# Nanobody variants against mouse Tldc2

The target is mouse TLD domain-containing protein 2 (Tldc2). Its site is an arginine-rich helical surface bordered by loops. The structures here are computed, and each effect on binding reflects how a prediction model judges the interface, with nothing measured.

Target sequence: MEDTLSGEEGEEEEEEEPAPAPAPQDPVEPQLTEASQVLGASEIKQLSLHLPPRVTGHPWSLVFCTSRDGFSLRRLYRQMEGHSGPVLLLLRDQDGQMFGAFSSSAIRLSKGFYGTGETFLFSFSPQLKVFKWTGHNSFFVKGDLDSLMMGSGSGQFGLWLDGDLYHGGSYPCATFNNEVLARREQFCIKELEAWVLS

Starting nanobody: EVQLLESGGGEVQPGGSLRLSCAASGFTFSDYEINWYRQAPGKQREWVSTIFSGGSTSYAESVKGRFTISRDNAKNTLYLQMSSLRAEDTAVYYCEVDEYTGSLVEDYWGQGTLVTVKP

The predicted pose of the binder on its target:
């Protein structure tokens, strides 16, 4: 299945493999330390139902946003220093599409893929779709100096962000069996937010 | 040791122009993206503009069309040309770089230069 992954992924970093996330608990409306510029209250409530129970009750703390902190992946990595995760990445593109990812751990520079099966991708079109781990590979997150990739397989990536945090791409991938997250495979970011949920 | 030193700030009338400079040392300047930030009294520091090592640029919406970032790699100097200045541009302006060693990313900031747009 994932023969191209052996050529792309190189090495996986050490991460513990967690048990599959249990079903969502009775939802509590999440508390955000500030207002999101990407998602409104309805979208936040819908998304919170899919988060693993271990983050229930924890506020969402904004660590990075492109309009305040700059359109730069290296700035995102810098702002993530000192945080262990978990992280929500919320994106709105220039076409107004809202999508992103939940990462089981902080976004960081890495030599290979890391993360756990709690990681998922999502999109609103306008209905929320959540693309959970398929179990076919463990290619959750890979942080390079000039790109961030989430999900991989068969030469395709689920979510890819350029170092300028303006250009990005999305393809169906084996990790999440996702649809293209934006309107098209290539997109331009209007706003990206990184939230820590611990 | 990374050092950044801003200069060029001062008082200006609305609609006026200023050019800020940031002298950099202690790293291979041409290899890094370099940023301008600003902080008005009582507000959070906010991003203004980025210039990447390849020369591409990006700007905050509030300054697009009025500010131009540039770099002179031979002089290890970052510039910000500000035009059509407004009262809300009054702030201390900082240059900033993120240097990395392996997986560690550390940010370095200049001391800042004050820009005051008088009413």
């Amino acid at each position: 299945m994932e023969d191209t992954l052996s050529g792309e992924e190189g090495e996986e970093e050490e991460e513990e493999e967690p048990a599959p996330a249990p079903a969502p608990q009775d939802p509590v409306e999440p508390q955000l330390t500030e207002a999101s510029q990407v998602l409104g209250a309805s979208e936040i409530k819908q998304l919170s139902l899919h988060l693993p129970p271990r983050v229930t009750g924890h506020p969402w703390s904004l660590v990075f946003c492109t309009s305040r902190d700059g359109f730069s992946l290296r700035r995102l990595y810098r702002q993530m220093e000192g945080h262990s995760g978990p992280v929500l990445l919320l994106l709105r593109d220039q076409d107004g599409q809202m999508f992103g990812a939940f990462s089981s751990s902080a976004i960081r520079l890495s030599k290979g893929f890391y993360g756990t099966g709690e990681t998922f991708l999502f999109s609103f079109s306008p209905q929320l779709k959540v693309f959970k781990w398929t179990g076919h590979n463990s290619f959750f997150v890979k942080g390079d100096l000039d790109s961030l990739m989430m999900g991989s397989g068969s030469g395709q990536f689920g979510l890819w962000l350029d170092g300028d945090l303006y250009h990005g791409g999305s393809y169906p991938c084996a990790t999440f069996n996702n649809e293209v997250l934006a309107r098209r495979e290539q997109f331009c970011i209007k706003e990206l937010e990184a939230w820590v949920l611990s | 040791e990374v050092q950044l030193l801003e200069s060029g700030g001062g008082e200006v009338q609305p609609g006026g122009s200023l050019r800020l400079s940031c002298a950099a040392s202690g790293f291979t300047f041409s290899d890094y993206e370099i940023n301008w930030y600003r902080q008005a009294p009582g507000k959070q520091r906010e991003w203004v503009s980025t210039i990447f090592s390849g020369g591409s640029t990006s700007y905050a919406e509030s300054v697009k069309g009025r500010f131009t970032i540039s770099r002179d790699n031979a002089k290890n100097t970052l510039y910000l040309q500000m035009s059509s200045l407004r009262a809300e541009d009054t702030a201390v302006y900082y240059c900033e770089v993120d240097e990395y060693t392996g997986s560690l990313v550390e940010d370095y900031w200049g001391q800042g230069t004050l820009v005051t747009v008088k009413p």

Numbering is sequential along each chain, without an antibody scheme. At the start, the nanobody's framework Tyr37 and Trp47 rest against the target's Arg68 to Phe71 stretch. CDR1 Glu33 hydrogen-bonds to target Ser72, and CDR2 Phe52 lies against target Asp164. In CDR3, Glu96 and Asp98 form salt bridges with target Arg75, and Asp107 with target Arg78. Each step mutates the best nanobody so far, the incumbent.

## Step 1: Val105Lys and Glu106Tyr

Val105Lys with Glu106Tyr, both in CDR3, is expected to reduce affinity sharply. Val105 sits against target Arg78 and hydrogen-bonds through its backbone to target Glu81, while Glu106 only grazes Arg78. The mutant cannot be placed reliably. Lysine beside arginine is a plausible culprit, though the pair does not isolate it.

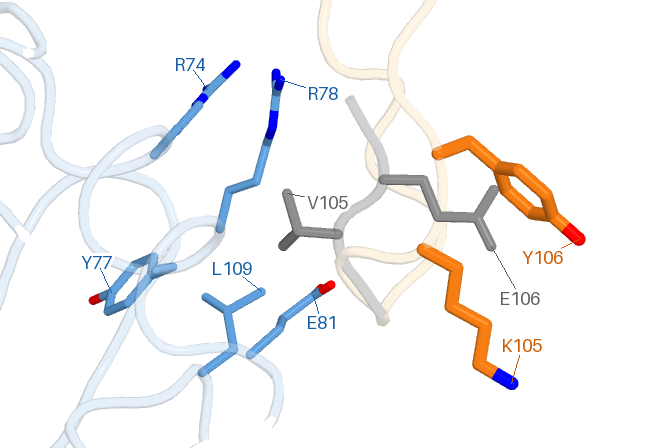
Val105Lys and Glu106Tyr near target Arg78 and Glu81, with old side chains gray, new ones orange and target residues blue. Dashes in these pictures mark polar contacts in a single prediction; the description keeps to bonds found in a majority of the models.

## Step 2: Leu104Ser and Glu106Val

With Leu104Ser and Glu106Val in CDR3, the modelled interface improves, and this becomes the incumbent. Both positions remain peripheral: Ser104 brushes target Glu81, as leucine does, and now Leu109, while Val106 still just reaches target Arg78. Binder Tyr100 gains a contact with target Leu109, so the benefit may come indirectly from how the loop settles.

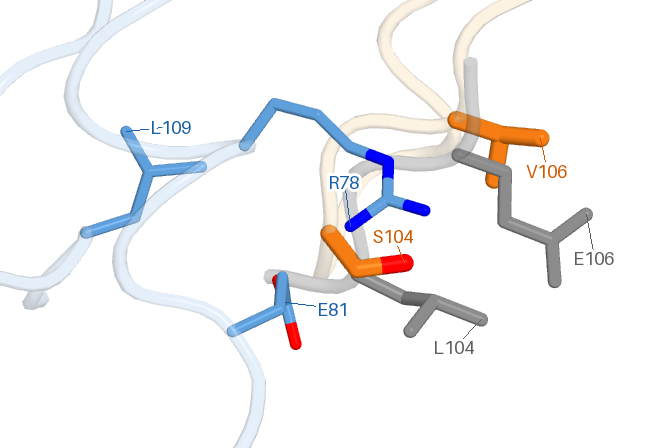
Leu104Ser and Glu106Val with target Arg78, Glu81 and Leu109.

## Step 3: Asp107Asn

Asp107Asn scores far below the incumbent, in which this CDR3 aspartate bridges both Arg75 and Arg78 of the target. Asparagine has nearly the same shape but no charge, and no convincing binding mode emerges. That suggests the negative charge itself matters here.

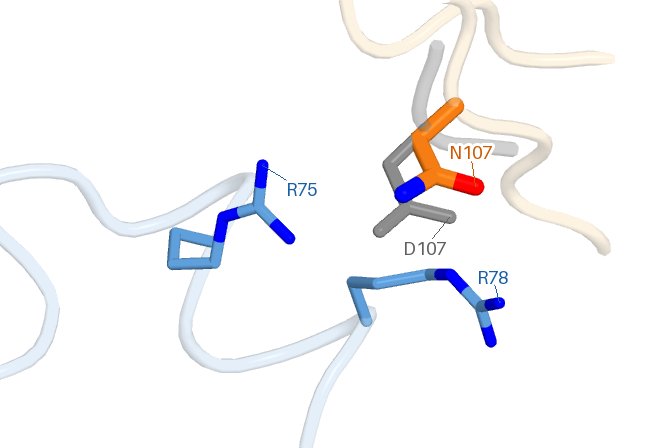
Asp107Asn with target Arg75 and Arg78.

## Step 4: Asn35Gln and Val105Asp

Asn35Gln in CDR1, together with Val105Asp, is strongly disfavored by the calculation. Asn35 lies at the edge of target Arg75 and Val105 against target Arg78, but the mutant's placement is too uncertain to read contacts from. Although an acid near arginine sounds attractive, position 105 may need nonpolar surface instead. The glutamine could also contribute.

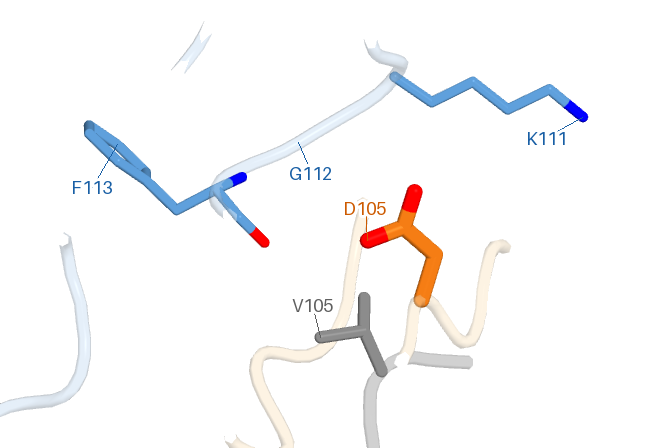
Val105Asp, with the old binder laid onto the new pose near target Lys111, Gly112 and Phe113.

## Step 5: Asn35His and Glu96Ala

Predicted affinity is higher with Asn35His and Glu96Ala, and both carry forward. Alanine gives up the salt bridge to target Arg75, while histidine leans on that arginine more fully than asparagine does. Binder Asp98 and Asp107 already pair with Arg75, so another acid may be dispensable.

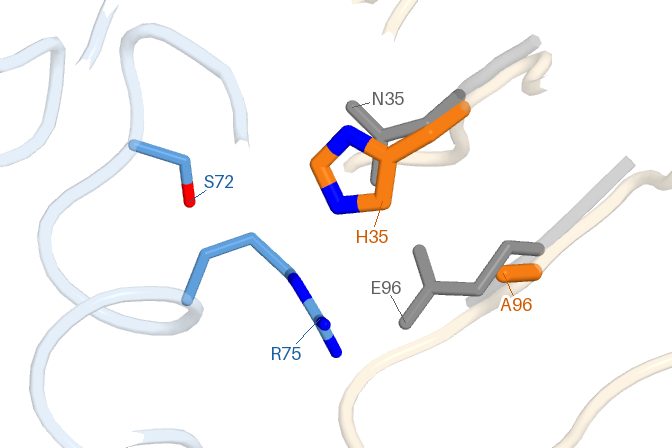
Asn35His and Glu96Ala with target Ser72 and Arg75.

## Step 6: Phe52His, Val106Gln and Asp107Glu

On combining Phe52His, Val106Gln and Asp107Glu, the modelled interface deteriorates badly. Locally, little looks amiss: His52 stays against target Asp164 and adds a hydrogen bond to the target's Phe71 backbone, Gln106 loses only a marginal contact, and Glu107 keeps both salt bridges.

Elsewhere, binder His35 and Asp98 lose their packing against target Arg75, and binder Val105 against target Arg78, while contacts grow at target Ser67, Phe71 and Ser72. Perhaps the longer acid shifts the nanobody, but the three mutations cannot be separated.

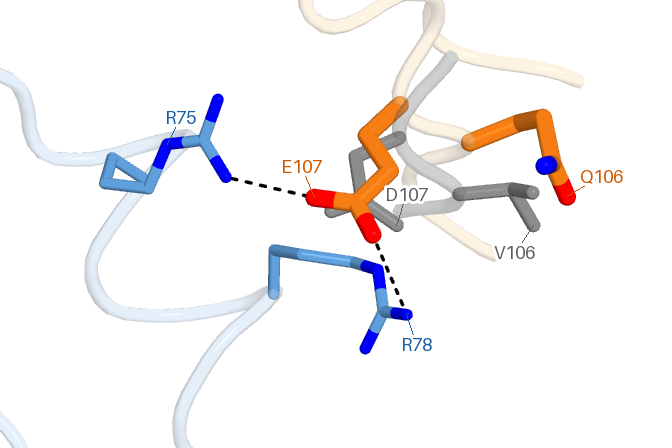
Asp107Glu and Val106Gln with target Arg75 and Arg78.

## Step 7: Val105Lys

Val105Lys alone gives much lower predicted affinity. The incumbent's valine nestles against target Tyr77 and Arg78, whereas lysine moves to target Arg74 and hydrogen-bonds to its backbone. Binder Tyr100 also turns to Arg74, leaving target Leu109. New hydrogen bonds apparently cannot repay the lost packing and the positive charge placed among arginines.

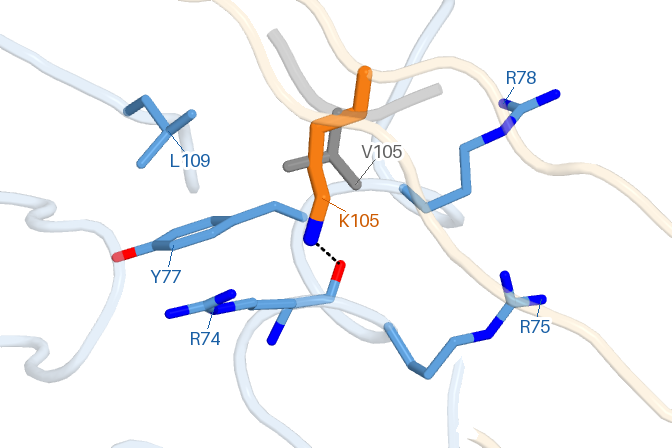
Val105Lys with target Arg74, Tyr77, Arg78 and Leu109.

## Step 8: Phe52His and Ser104Arg

Phe52His with Ser104Arg is probably disfavored by the calculation, and the incumbent stands. His52 keeps the contact with target Asp164, and Arg104, like serine, only skims target Glu81 and Leu109. Binder His35, Asp98 and Val105 again lose packing against target Arg75 and Arg78, which the mutated residues' own contacts do not explain.

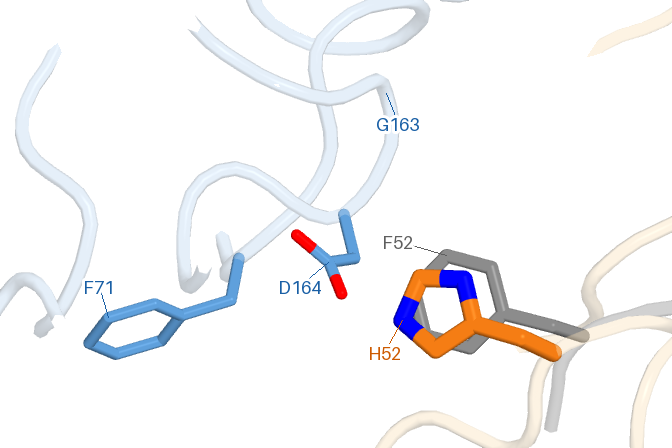
Phe52His with target Phe71, Gly163 and Asp164.

## Step 9: Phe52Tyr, Ser58Asn and Val105Trp

Together, Phe52Tyr, Ser58Asn and Val105Trp are expected to enhance affinity, and all three enter the incumbent. Tryptophan keeps valine's contacts with target Tyr77 and Arg78, extends to Arg74, Glu81, Leu109 and Leu145, and hydrogen-bonds through its backbone to Glu81. In CDR2, Tyr52 stays on target Asp164 and adds a hydrogen bond to the target's Phe71 backbone, while Asn58 makes only glancing contacts.

Binder His35 loses its packing against target Arg75, and binder Tyr100 against target Leu145. Fuller coverage of this partly hydrophobic patch by residue 105 is an appealing explanation, but the credit belongs to the set.

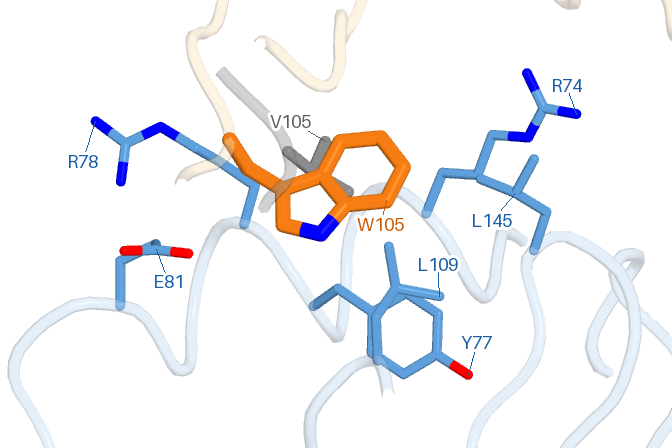
Val105Trp with target Arg74, Tyr77, Arg78, Glu81, Leu109 and Leu145.

## Step 10: Asp98Asn and Trp105Val

Asp98Asn with Trp105Val scores far below the incumbent. The pair removes a charge that bridges to target Arg75 and shrinks the side chain covering the target's Tyr77 patch, and the model finds no dependable docking. Valine serves in earlier incumbents alongside Asp98, so either the asparagine or the combined loss seems responsible.

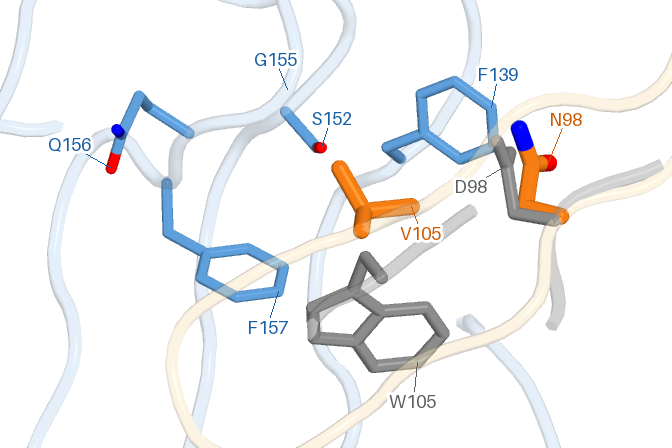
Trp105Val and Asp98Asn, with the old binder laid onto the new pose near target Phe139, Gln156 and Phe157.

## Step 11: Trp105Leu

Trp105Leu leaves predicted affinity about unchanged, so tryptophan stays. Leucine loses the contacts with target Glu81 but still reaches Arg74, Tyr77, Arg78, Leu109 and Leu145. Binder Tyr100 trades target Leu109 for Leu145, and binder Asp107 sits less snugly against target Arg78. A hydrophobic side chain with enough reach seems sufficient, even without a ring.

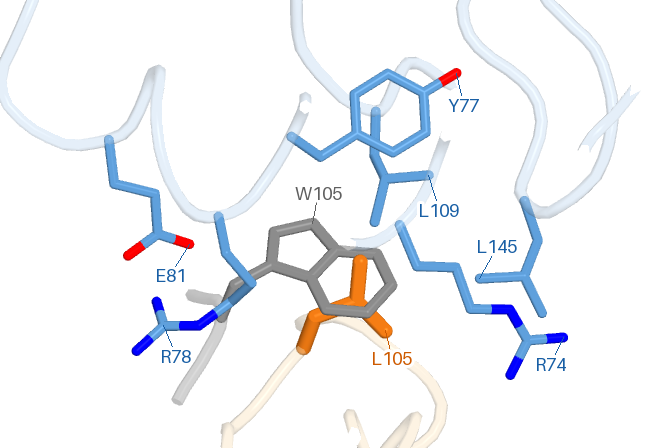
Trp105Leu with target Tyr77, Arg78, Glu81, Leu109 and Leu145.

## Step 12: His35Leu and Asp107Lys

His35Leu plus Asp107Lys is expected to reduce affinity greatly. Residue 35 is marginal before and after. Lys107, however, replaces the salt bridges to target Arg75 and Arg78 with a positive charge close to both. Repulsion and lost charge pairing are the likely cause, and new contacts from binder Tyr37, Tyr52 and Asn58 do not compensate.

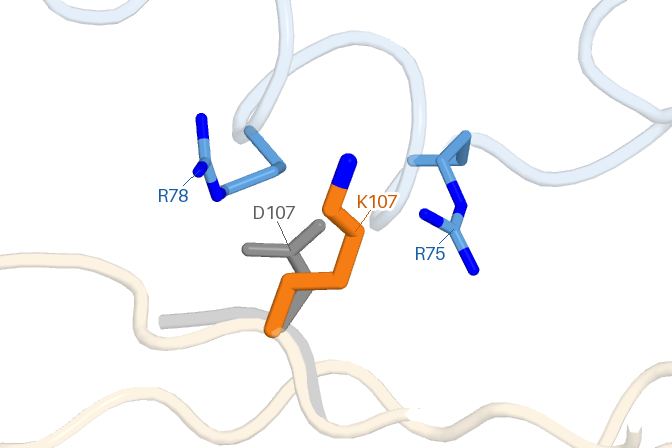
Asp107Lys with target Arg75 and Arg78.

## Step 13: Asp98Ile and Trp105Phe

Asp98Ile with Trp105Phe scores about level with the incumbent, which is retained. Phenylalanine reproduces tryptophan's contacts, including the backbone hydrogen bond to target Glu81. Isoleucine forfeits the salt bridge but lies along target Arg74 and Arg75, and binder Tyr52 gains a hydrogen bond to the target's Asp164 backbone. Packing can apparently stand in for charge at 98, at least with a large residue at 105.

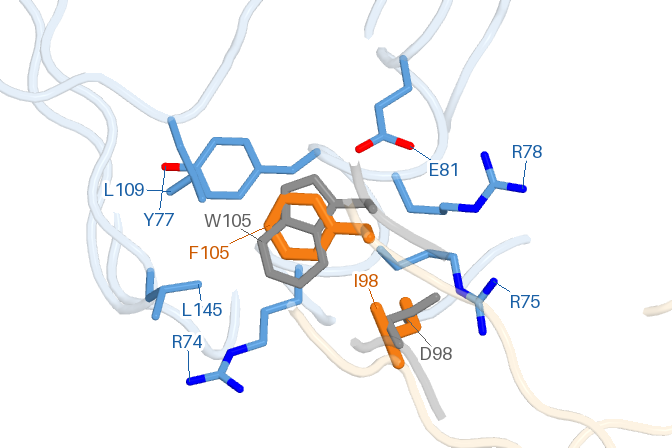
Trp105Phe and Asp98Ile with target Arg74, Arg75, Tyr77 and Glu81.

## Step 14: Asp98Ser and Trp105Val

Asp98Ser with Trp105Val is heavily disfavored by the calculation, and no trustworthy complex results. Serine offers target Arg75 neither aspartate's charge nor isoleucine's nonpolar bulk, and valine lacks tryptophan's reach. As in step 10, weakening both positions together may be too much, although neither mutation is tested alone.

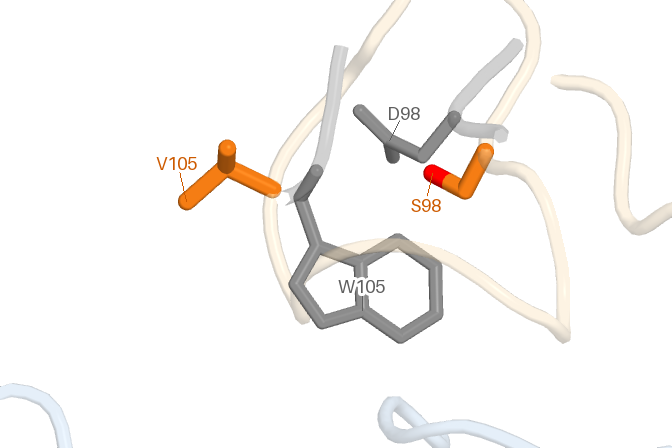
Trp105Val and Asp98Ser, with the old binder laid onto the new pose.

## The best design

The step 9 design is the best of the series and scores far above the start, with a confidently predicted interface. It carries Asn35His, Phe52Tyr, Ser58Asn, Glu96Ala, Leu104Ser, Val105Trp and Glu106Val.

Final nanobody: EVQLLESGGGEVQPGGSLRLSCAASGFTFSDYEIHWYRQAPGKQREWVSTIYSGGSTNYAESVKGRFTISRDNAKNTLYLQMSSLRAEDTAVYYCAVDEYTGSSWVDYWGQGTLVTVKP

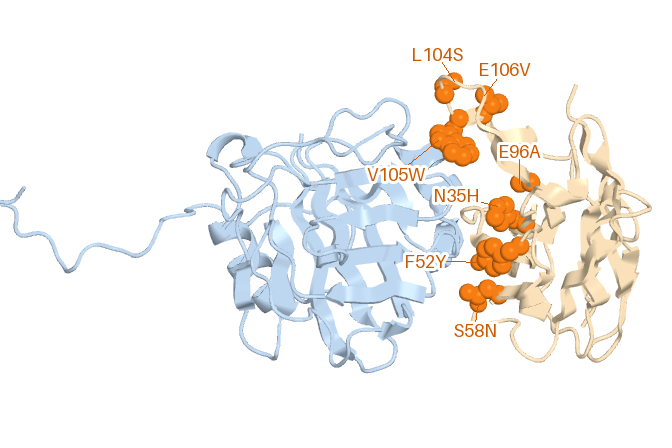
The final complex, with the target pale blue, the binder pale orange and side chains that differ from the start as orange spheres.

## What this target wants from a binder

The predictions favor aspartate at binder position 107, paired with target Arg75 and Arg78. At 105 they favor a sizeable hydrophobic residue that reaches target Tyr77, Leu109 and Leu145, with tryptophan, leucine and phenylalanine appearing comparable. Position 98 should engage target Arg75, through aspartate or, alongside Phe105, isoleucine. The acid at 96 can go when binder His35 comes in.

On the other side, the favored design sets Tyr52 against target Asp164 and the Phe71 backbone. Binder Glu33, Tyr37, Gln44 and Trp47 hold the target's Arg68 to Ser72 stretch, though no mutation tests them.

The predictions argue against lysine at 105, against neutralizing or reversing the charge at 107, and against pairing a small neutral polar residue at 98 with valine at 105. Binder His52, Asp105 and Glu107 also merit caution, though each appears only alongside other mutations.